The target is an archaeal PRC-barrel domain-containing protein, and the binder is a nanobody.

Target sequence: MVKLILARQLAGRKLITNDGEEIGRLVDILINEKNGKLETLVVEPNPDNLTMRKMKKEEGLVYIPYTAILAASDYVIVDKKSFM

Starting nanobody: QVQLVESGGGVVQPGRSLRLSCAASGSLSHIAAVGWYRQAPGKQRELVASILSYSGYTNYADSVKGRFTISRDNSKNTMYLQMNSLKPEDTAVYYCYAIRVTVDSSGTVNIEYYWGQGTQVTVSS

In silico complex, binder last:
Amino acid sequence: MVKLILARQLAGRKLITNDGEEIGRLVDILINEKNGKLETLVVEPNPDNLTMRKMKKEEGLVYIPYTAILAASDYVIVDKKSFM
Amino acid sequence: QVQLVESGGGVVQPGRSLRLSCAASGSLSHIAAVGWYRQAPGKQRELVASILSYSGYTNYADSVKGRFTISRDNSKNTMYLQMNSLKPEDTAVYYCYAIRVTVDSSGTVNIEYYWGQGTQVTVSS
């Protein structure tokens, strides 16, 4: 319940790397239902971003480990090295 | 380990409606998205509609926007595709699918697709 509310609150936010690249926007967050841990970010990629052009896409979306998040406010800041 | 069973296909006249159902069973942990693909004879499989598991974000093929609606009933582990204003070009086998996404201890993201057996939709006069 609480994790579902958090995912909805963060959906739509832009993801920016720690070096300032806009890589896309967050469209979902996946949860391990057994332990409640957030596991995966579901990202609609910025098609102009070179890093994201190299990432494998599933139905146009990129899946990044939740542990890449450094901070979350109006933007979601991610560590580029954690998902490349 | 995820079983998907479609139903609701059939033969209908242009302009009519059908509602497809997809019942899911088995191990339903880590499902990231569910949706529908279709495949017409001699053509490649194409995405029709999808819905993300937690946010509820939906995505539709341009050819079906405004006519088709995906929805789900989590209490029944069932999703639906309401298909209105059907056209002959909608004729295809419709497959429901689910995507399982896990992250291992090294941080590697693993993605697995599960598919139903398909249900035929035929739109002709």

The site centres on the target's strand residues V27 to I31, where hydrophobic side chains surround the acidic D28. Nearby lie helix residues L4, A7 and R8, the aromatic Y63, and glutamates E33, E39, E58 and E59. Numbering is sequential along each chain, not by an antibody scheme.

All structures and effects on binding here are computational judgements of a modelled interface, not measurements. Every swap is in the nanobody, and each candidate is built from and compared with the incumbent, the best design so far.

What happens with S55->P and Y57->D, both in CDR2?

Prediction: The modelled interaction gets weaker. In the starting design, S55 hydrogen-bonds to the backbone of target V27 and through its own backbone to D28, while Y57 lies against target V27 and hydrogen-bonds to R25. The candidate has no reliable placement. Proline lacks a backbone NH and aspartate removes an aromatic surface, so either could be responsible.

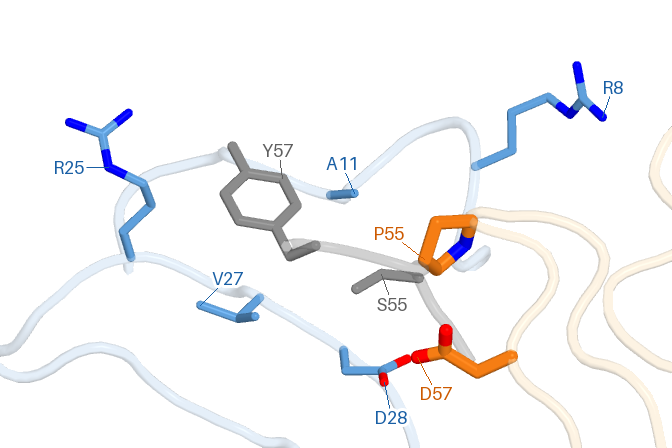
S55->P and Y57->D near target R25, V27 and D28, with old side chains gray, new ones orange and target residues blue. Each close-up shows one of several predicted models, with close polar atoms joined by dashes; a bond that most other predictions lack is treated as absent in the text.

How about A33->K in CDR1 with I111->M in CDR3?

Prediction: The pair is predicted to strengthen binding and becomes the incumbent. Binder A33 had no consistent contact, whereas lysine forms salt bridges with target E58 and E59. M111 rests against target E58 and Y63, as isoleucine did. Elsewhere, binder Y97 gains a hydrogen bond to E59 and I99 meets E58, while Y57 and Y113 lose their bonds to R25 and E59, respectively. Charge pairing is a plausible explanation, though neither swap is tested alone.

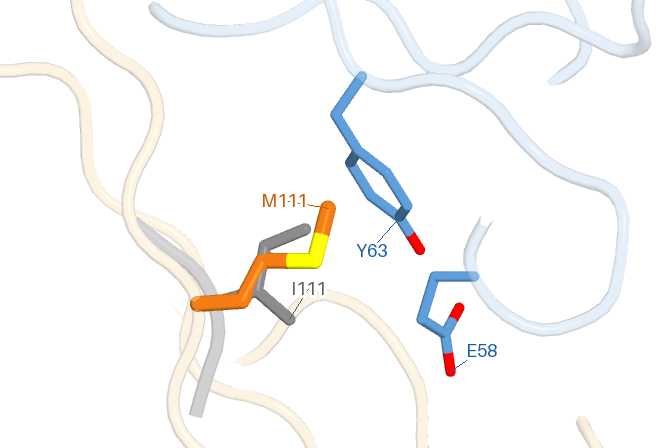
I111->M beside target E58 and Y63.

What does Y54->R do in CDR2?

Prediction: Modelled binding becomes much weaker. The tyrosine nestles among target L4, L30, I31 and E33, hydrogen-bonding to E33 and the I31 backbone, and through its own backbone to D28. Arginine keeps only a contact with I31, and neighbouring binder residues S53 and S55 lose backbone bonds to the strand. A flexible, charged chain seems a poor substitute for a ring in this partly hydrophobic spot.

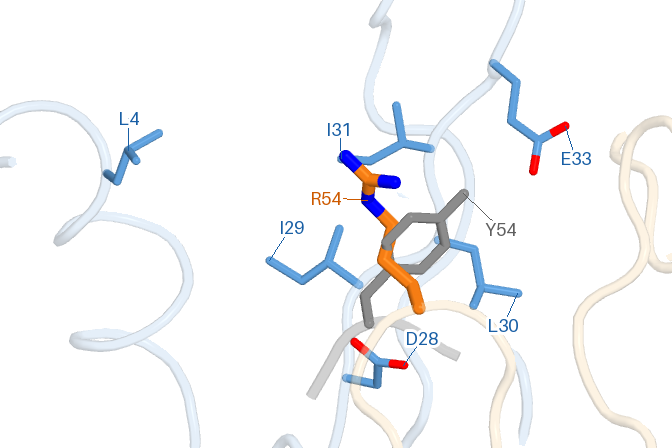
Y54->R among target L4, D28, L30, I31 and E33.

What follows from A32->Y in CDR1?

Prediction: This swap is predicted to be severely damaging. The alanine's methyl group touches target L30, and with tyrosine there the complex cannot be modelled with confidence. There is probably too little room for a ring.

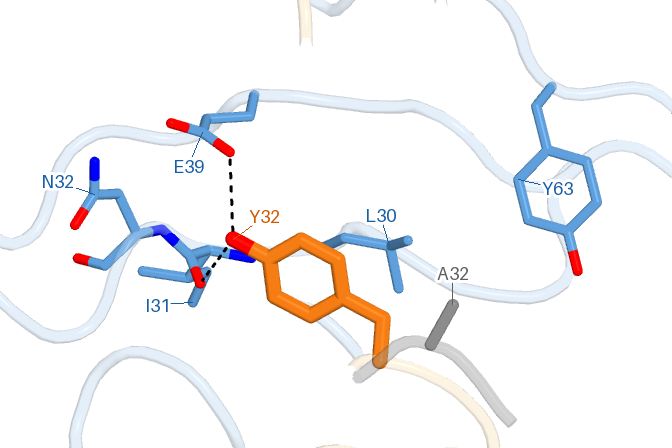
A32->Y near target L30, N32 and E39.

And if Y54->R is combined with Y113->K in CDR3?

Prediction: The modelled interaction is far weaker than the incumbent's. This time R54 forms a salt bridge with target E33 and keeps the backbone bond to D28, but it still misses L4 and L30. K113 replaces the tyrosine's hydrogen bond to target E58 with a salt bridge. The new charge pairs apparently cannot make up for the lost aromatic fit, and Y54->R has already done badly alone.

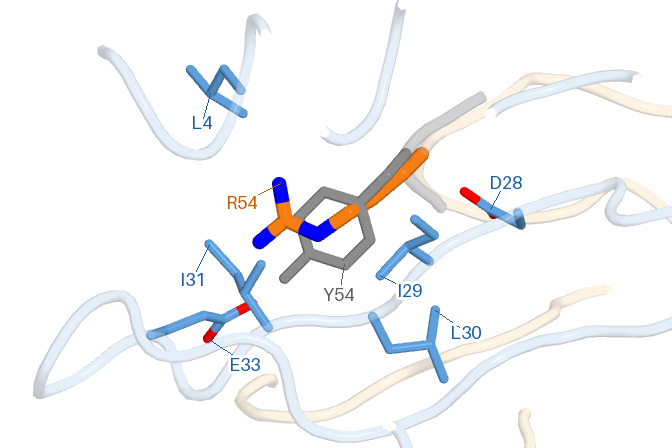
Y54->R with target L4, L30, I31 and E33.

How does L52->Y fare in CDR2?

Prediction: It is expected to weaken binding sharply. The leucine sits against target V27 and D28, while the tyrosine version finds no dependable arrangement on the target. A rigid ring may fit this stretch of strand less well than leucine's branched chain.

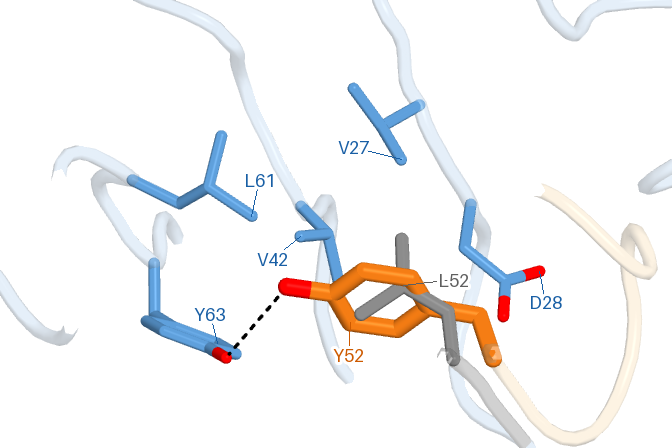
L52->Y near target V27, D28 and L61.

What comes of A32->K together with Y54->S?

Prediction: Predicted binding falls steeply, and the nanobody's position becomes uncertain. Lysine puts a long, charged chain where alanine met the hydrophobic target L30. Serine keeps a hydroxyl but is too short to span target L4, I31 and E33 as tyrosine does. Both look unfavorable, and their effects cannot be separated.

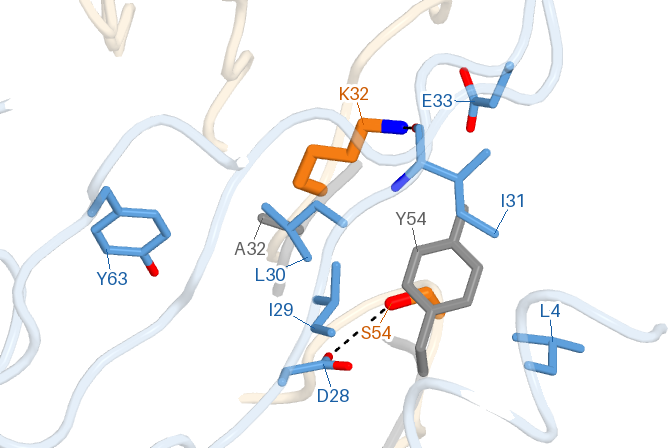
Y54->S and A32->K around target L4, L30, I31 and E33.

What about H30->Y in CDR1 with S55->R?

Prediction: The combination is predicted to be highly damaging. In the incumbent, H30 hydrogen-bonds to target E39, and S55 tucks against V27 and D28. No trustworthy model shows what replaces these contacts. Arginine might seem a natural partner for D28, but it could crowd the strand or be repelled by target R8. The histidine swap may also contribute.

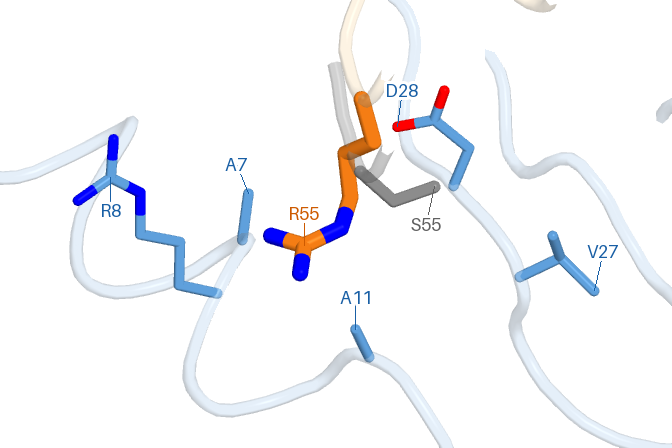
S55->R near target R8, V27 and D28.

Where do Y54->L and Y57->R lead?

Prediction: The modelled interaction gets much weaker, with no well-defined binding geometry. Leucine cannot make the side-chain hydrogen bonds of Y54 to target I31 and E33, and arginine brings charge where Y57 covered the nonpolar target V27. Removing both rings probably deprives CDR2 of much of its fit.

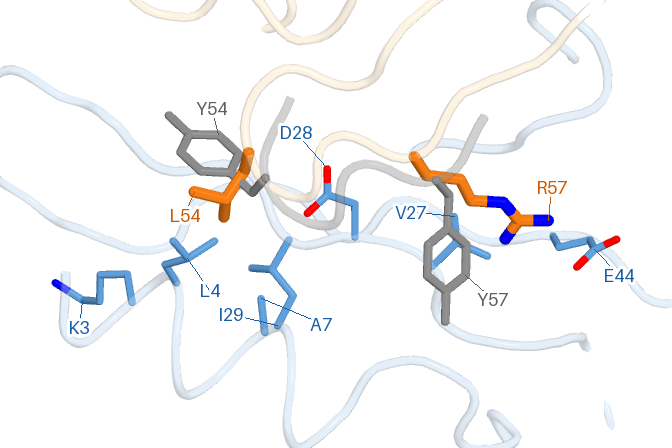
Y54->L and Y57->R near target L4, V27, D28 and E44.

What is the effect of L28->N in CDR1 with S53->Q in CDR2?

Prediction: These swaps are predicted to be advantageous, and both pass into the new incumbent. Binder position 28 has no lasting contact with the target before or after. Q53 makes the same backbone hydrogen bond to target D28 as serine did, so that bond tolerates a longer side chain. The contacts do not explain the gain.

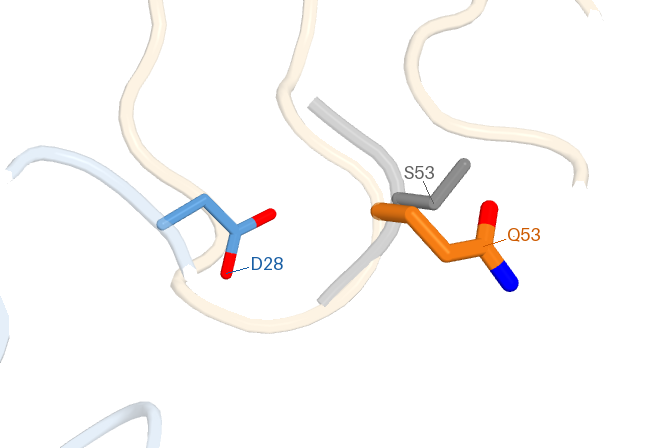
S53->Q beside target D28.

How does the design respond to S55->Y with V101->Y in CDR3?

Prediction: Binding is predicted to weaken greatly. Y55 spreads over target A7, A11 and L26 to I29 and hydrogen-bonds to the A7 backbone, but the serine's bond to V27 is gone. Y101 gains a hydrogen bond to target E39 and keeps the valine's contact with L30, while giving up Y63. Meanwhile, binder Y54 turns to target R8 and loses L30 and E33. The new contacts may come at the price of unseating Y54, though either swap could be the cause.

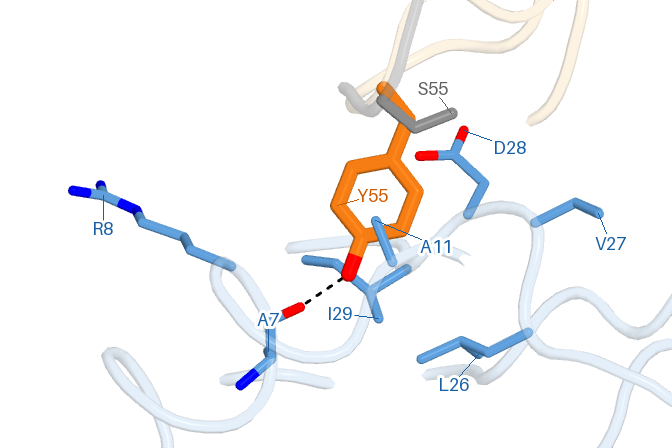
S55->Y among target A7, R8, A11, V27 and D28.

What does S55->K do by itself?

Prediction: The computed interaction is far weaker, and the nanobody has no convincing placement. Lysine cannot reproduce the serine hydroxyl's short reach to the backbone of target V27. Close fit seems to matter more here than offering a positive charge to target D28.

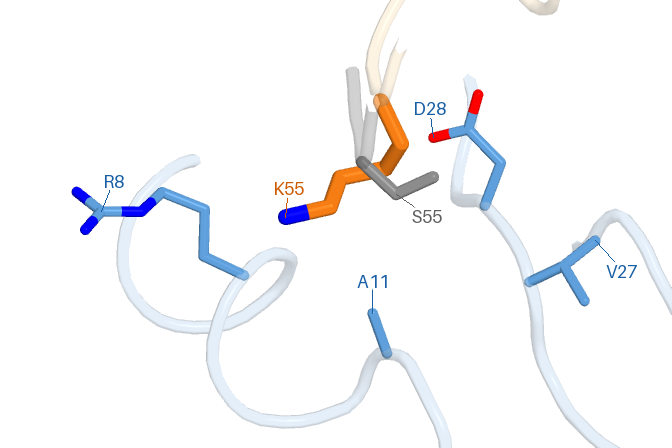
S55->K near target R8, V27 and D28.

And Y54->L on its own?

Prediction: A large loss of binding is predicted, again without a dependable model of the complex. Leucine could in principle suit target L4 and L30, but it has neither the flat ring nor the hydroxyl for bonding to I31 and E33. Hydrophobicity alone appears insufficient.

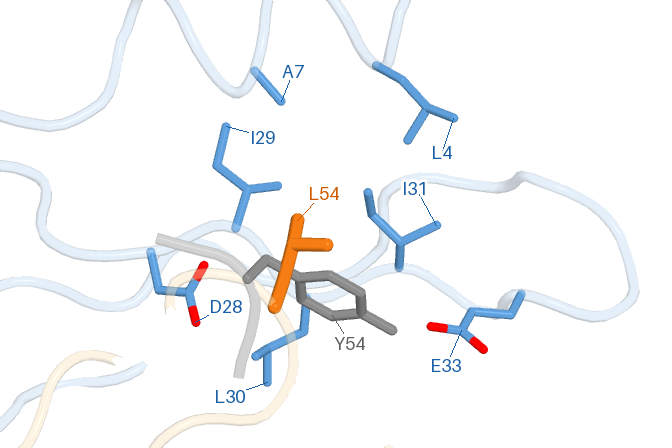
Y54->L among target L4, L30, I31 and E33.

What happens with Y97->G at the base of CDR3?

Prediction: The modelled interaction gets stronger, and G97 joins the incumbent. The tyrosine's hydrogen bond to target E59 disappears, and glycine makes no regular contact in its place. Further along the loop, binder V103 now meets target Y63, while V101 leaves L30. Removing the ring may let CDR3 settle differently, although the contacts give no firm explanation.

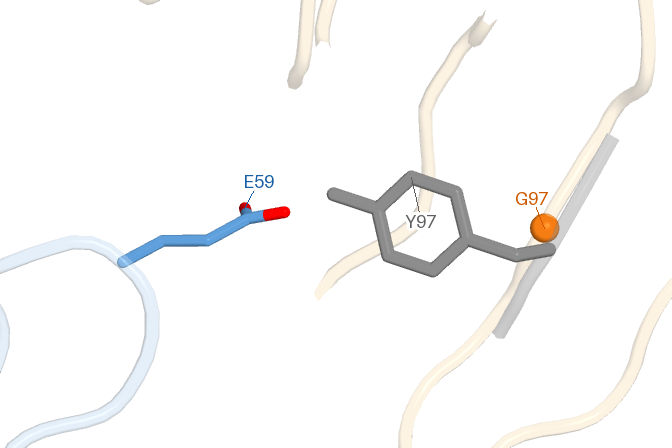
Y97->G near target E59.

How does S55->G fare?

Prediction: It is predicted to be very damaging. Glycine keeps the backbone bond to target D28, but loses the serine's snug contact with that residue and its hydrogen bond to the V27 backbone. Binder Y57 picks up a bond to target E44, and V103 loses Y63. Since glycine cannot crowd anything, smallness is apparently not enough. The serine hydroxyl, absent from every replacement tried, probably matters.

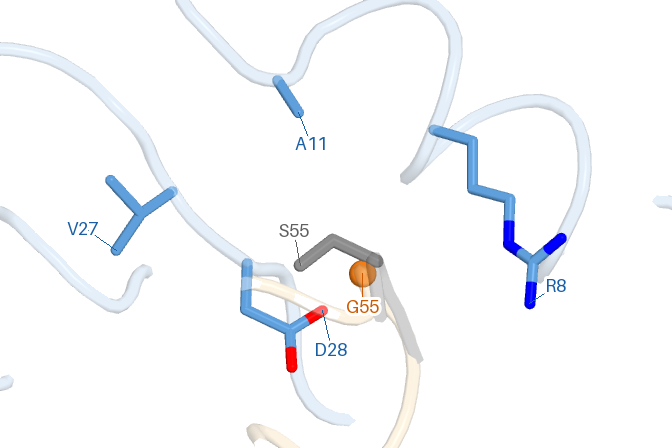
S55->G beside target V27 and D28.

What results from L52->W with Y113->K?

Prediction: The pair is predicted to weaken binding, so the incumbent stays. Tryptophan keeps the leucine's contacts with target V27 and D28 and also reaches V42 and L61, so a large ring can be accommodated. K113 trades the tyrosine's hold on target E58 for a salt bridge with E59. However, binder K33 loses its salt bridges and H30 its bond to E39. The lysines may compete for the same acidic patch, or tryptophan may shift the nanobody.

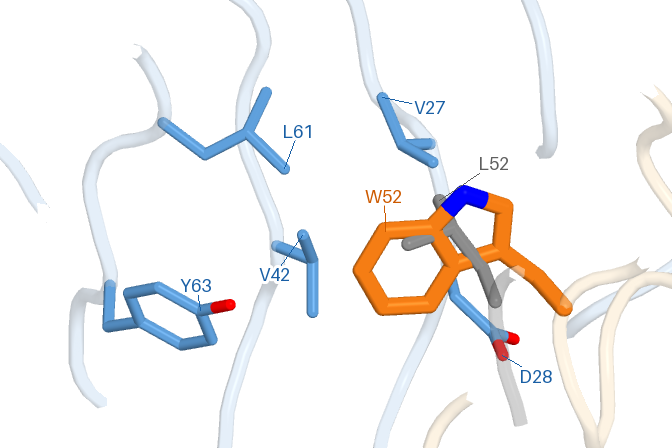
L52->W near target V27, D28, V42 and L61.

The best design overall carries L28->N, A33->K, S53->Q, Y97->G and I111->M. It is predicted to bind far more strongly than the start, and its interface is modelled with confidence.

Final nanobody: QVQLVESGGGVVQPGRSLRLSCAASGSNSHIAKVGWYRQAPGKQRELVASILQYSGYTNYADSVKGRFTISRDNSKNTMYLQMNSLKPEDTAVYYCGAIRVTVDSSGTVNMEYYWGQGTQVTVSS

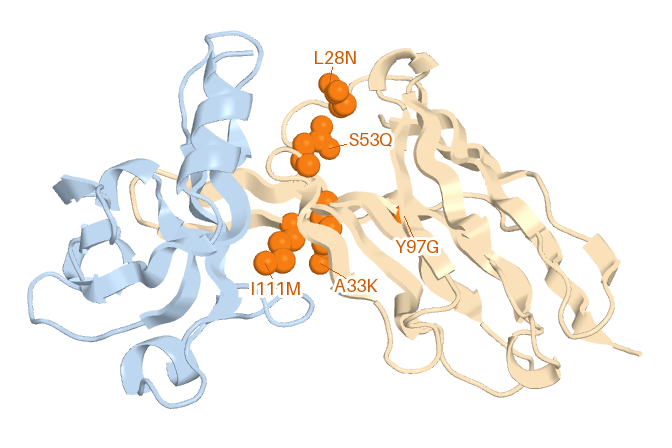
The whole final complex, with the target pale blue, the binder pale orange and side chains that differ from the start as orange spheres.

The predictions favor a binder whose CDR2 fits closely along the target's V27 to I31 strand. Binder position 54 calls for tyrosine, combining a ring against L4 and L30 with hydrogen bonds to I31 and E33. Position 55 calls for serine, small and able to bond to the V27 backbone. Leucine is preferred at 52, and positions 53 to 55 all offer backbone bonds to target D28. Binder Y57 covers target A11, G12 and V27, though it is only ever swapped alongside another residue.

Around this core, the models favor a small alanine at binder position 32 against target L30, with H30 bonding to E39. The acidic patch at target E58 and E59 suits binder K33, supported by Y113 and framework Y37. Hydrophobic CDR3 residues V101, V103, V109 and M111 gather around target Y63, and glycine is preferred to tyrosine at 97.

The predictions argue against replacing binder Y54 or S55, enlarging A32, or putting a ring at 52. They also discourage adding positive charge merely because an acidic residue is near, or seeking extra contacts that disturb those already in place.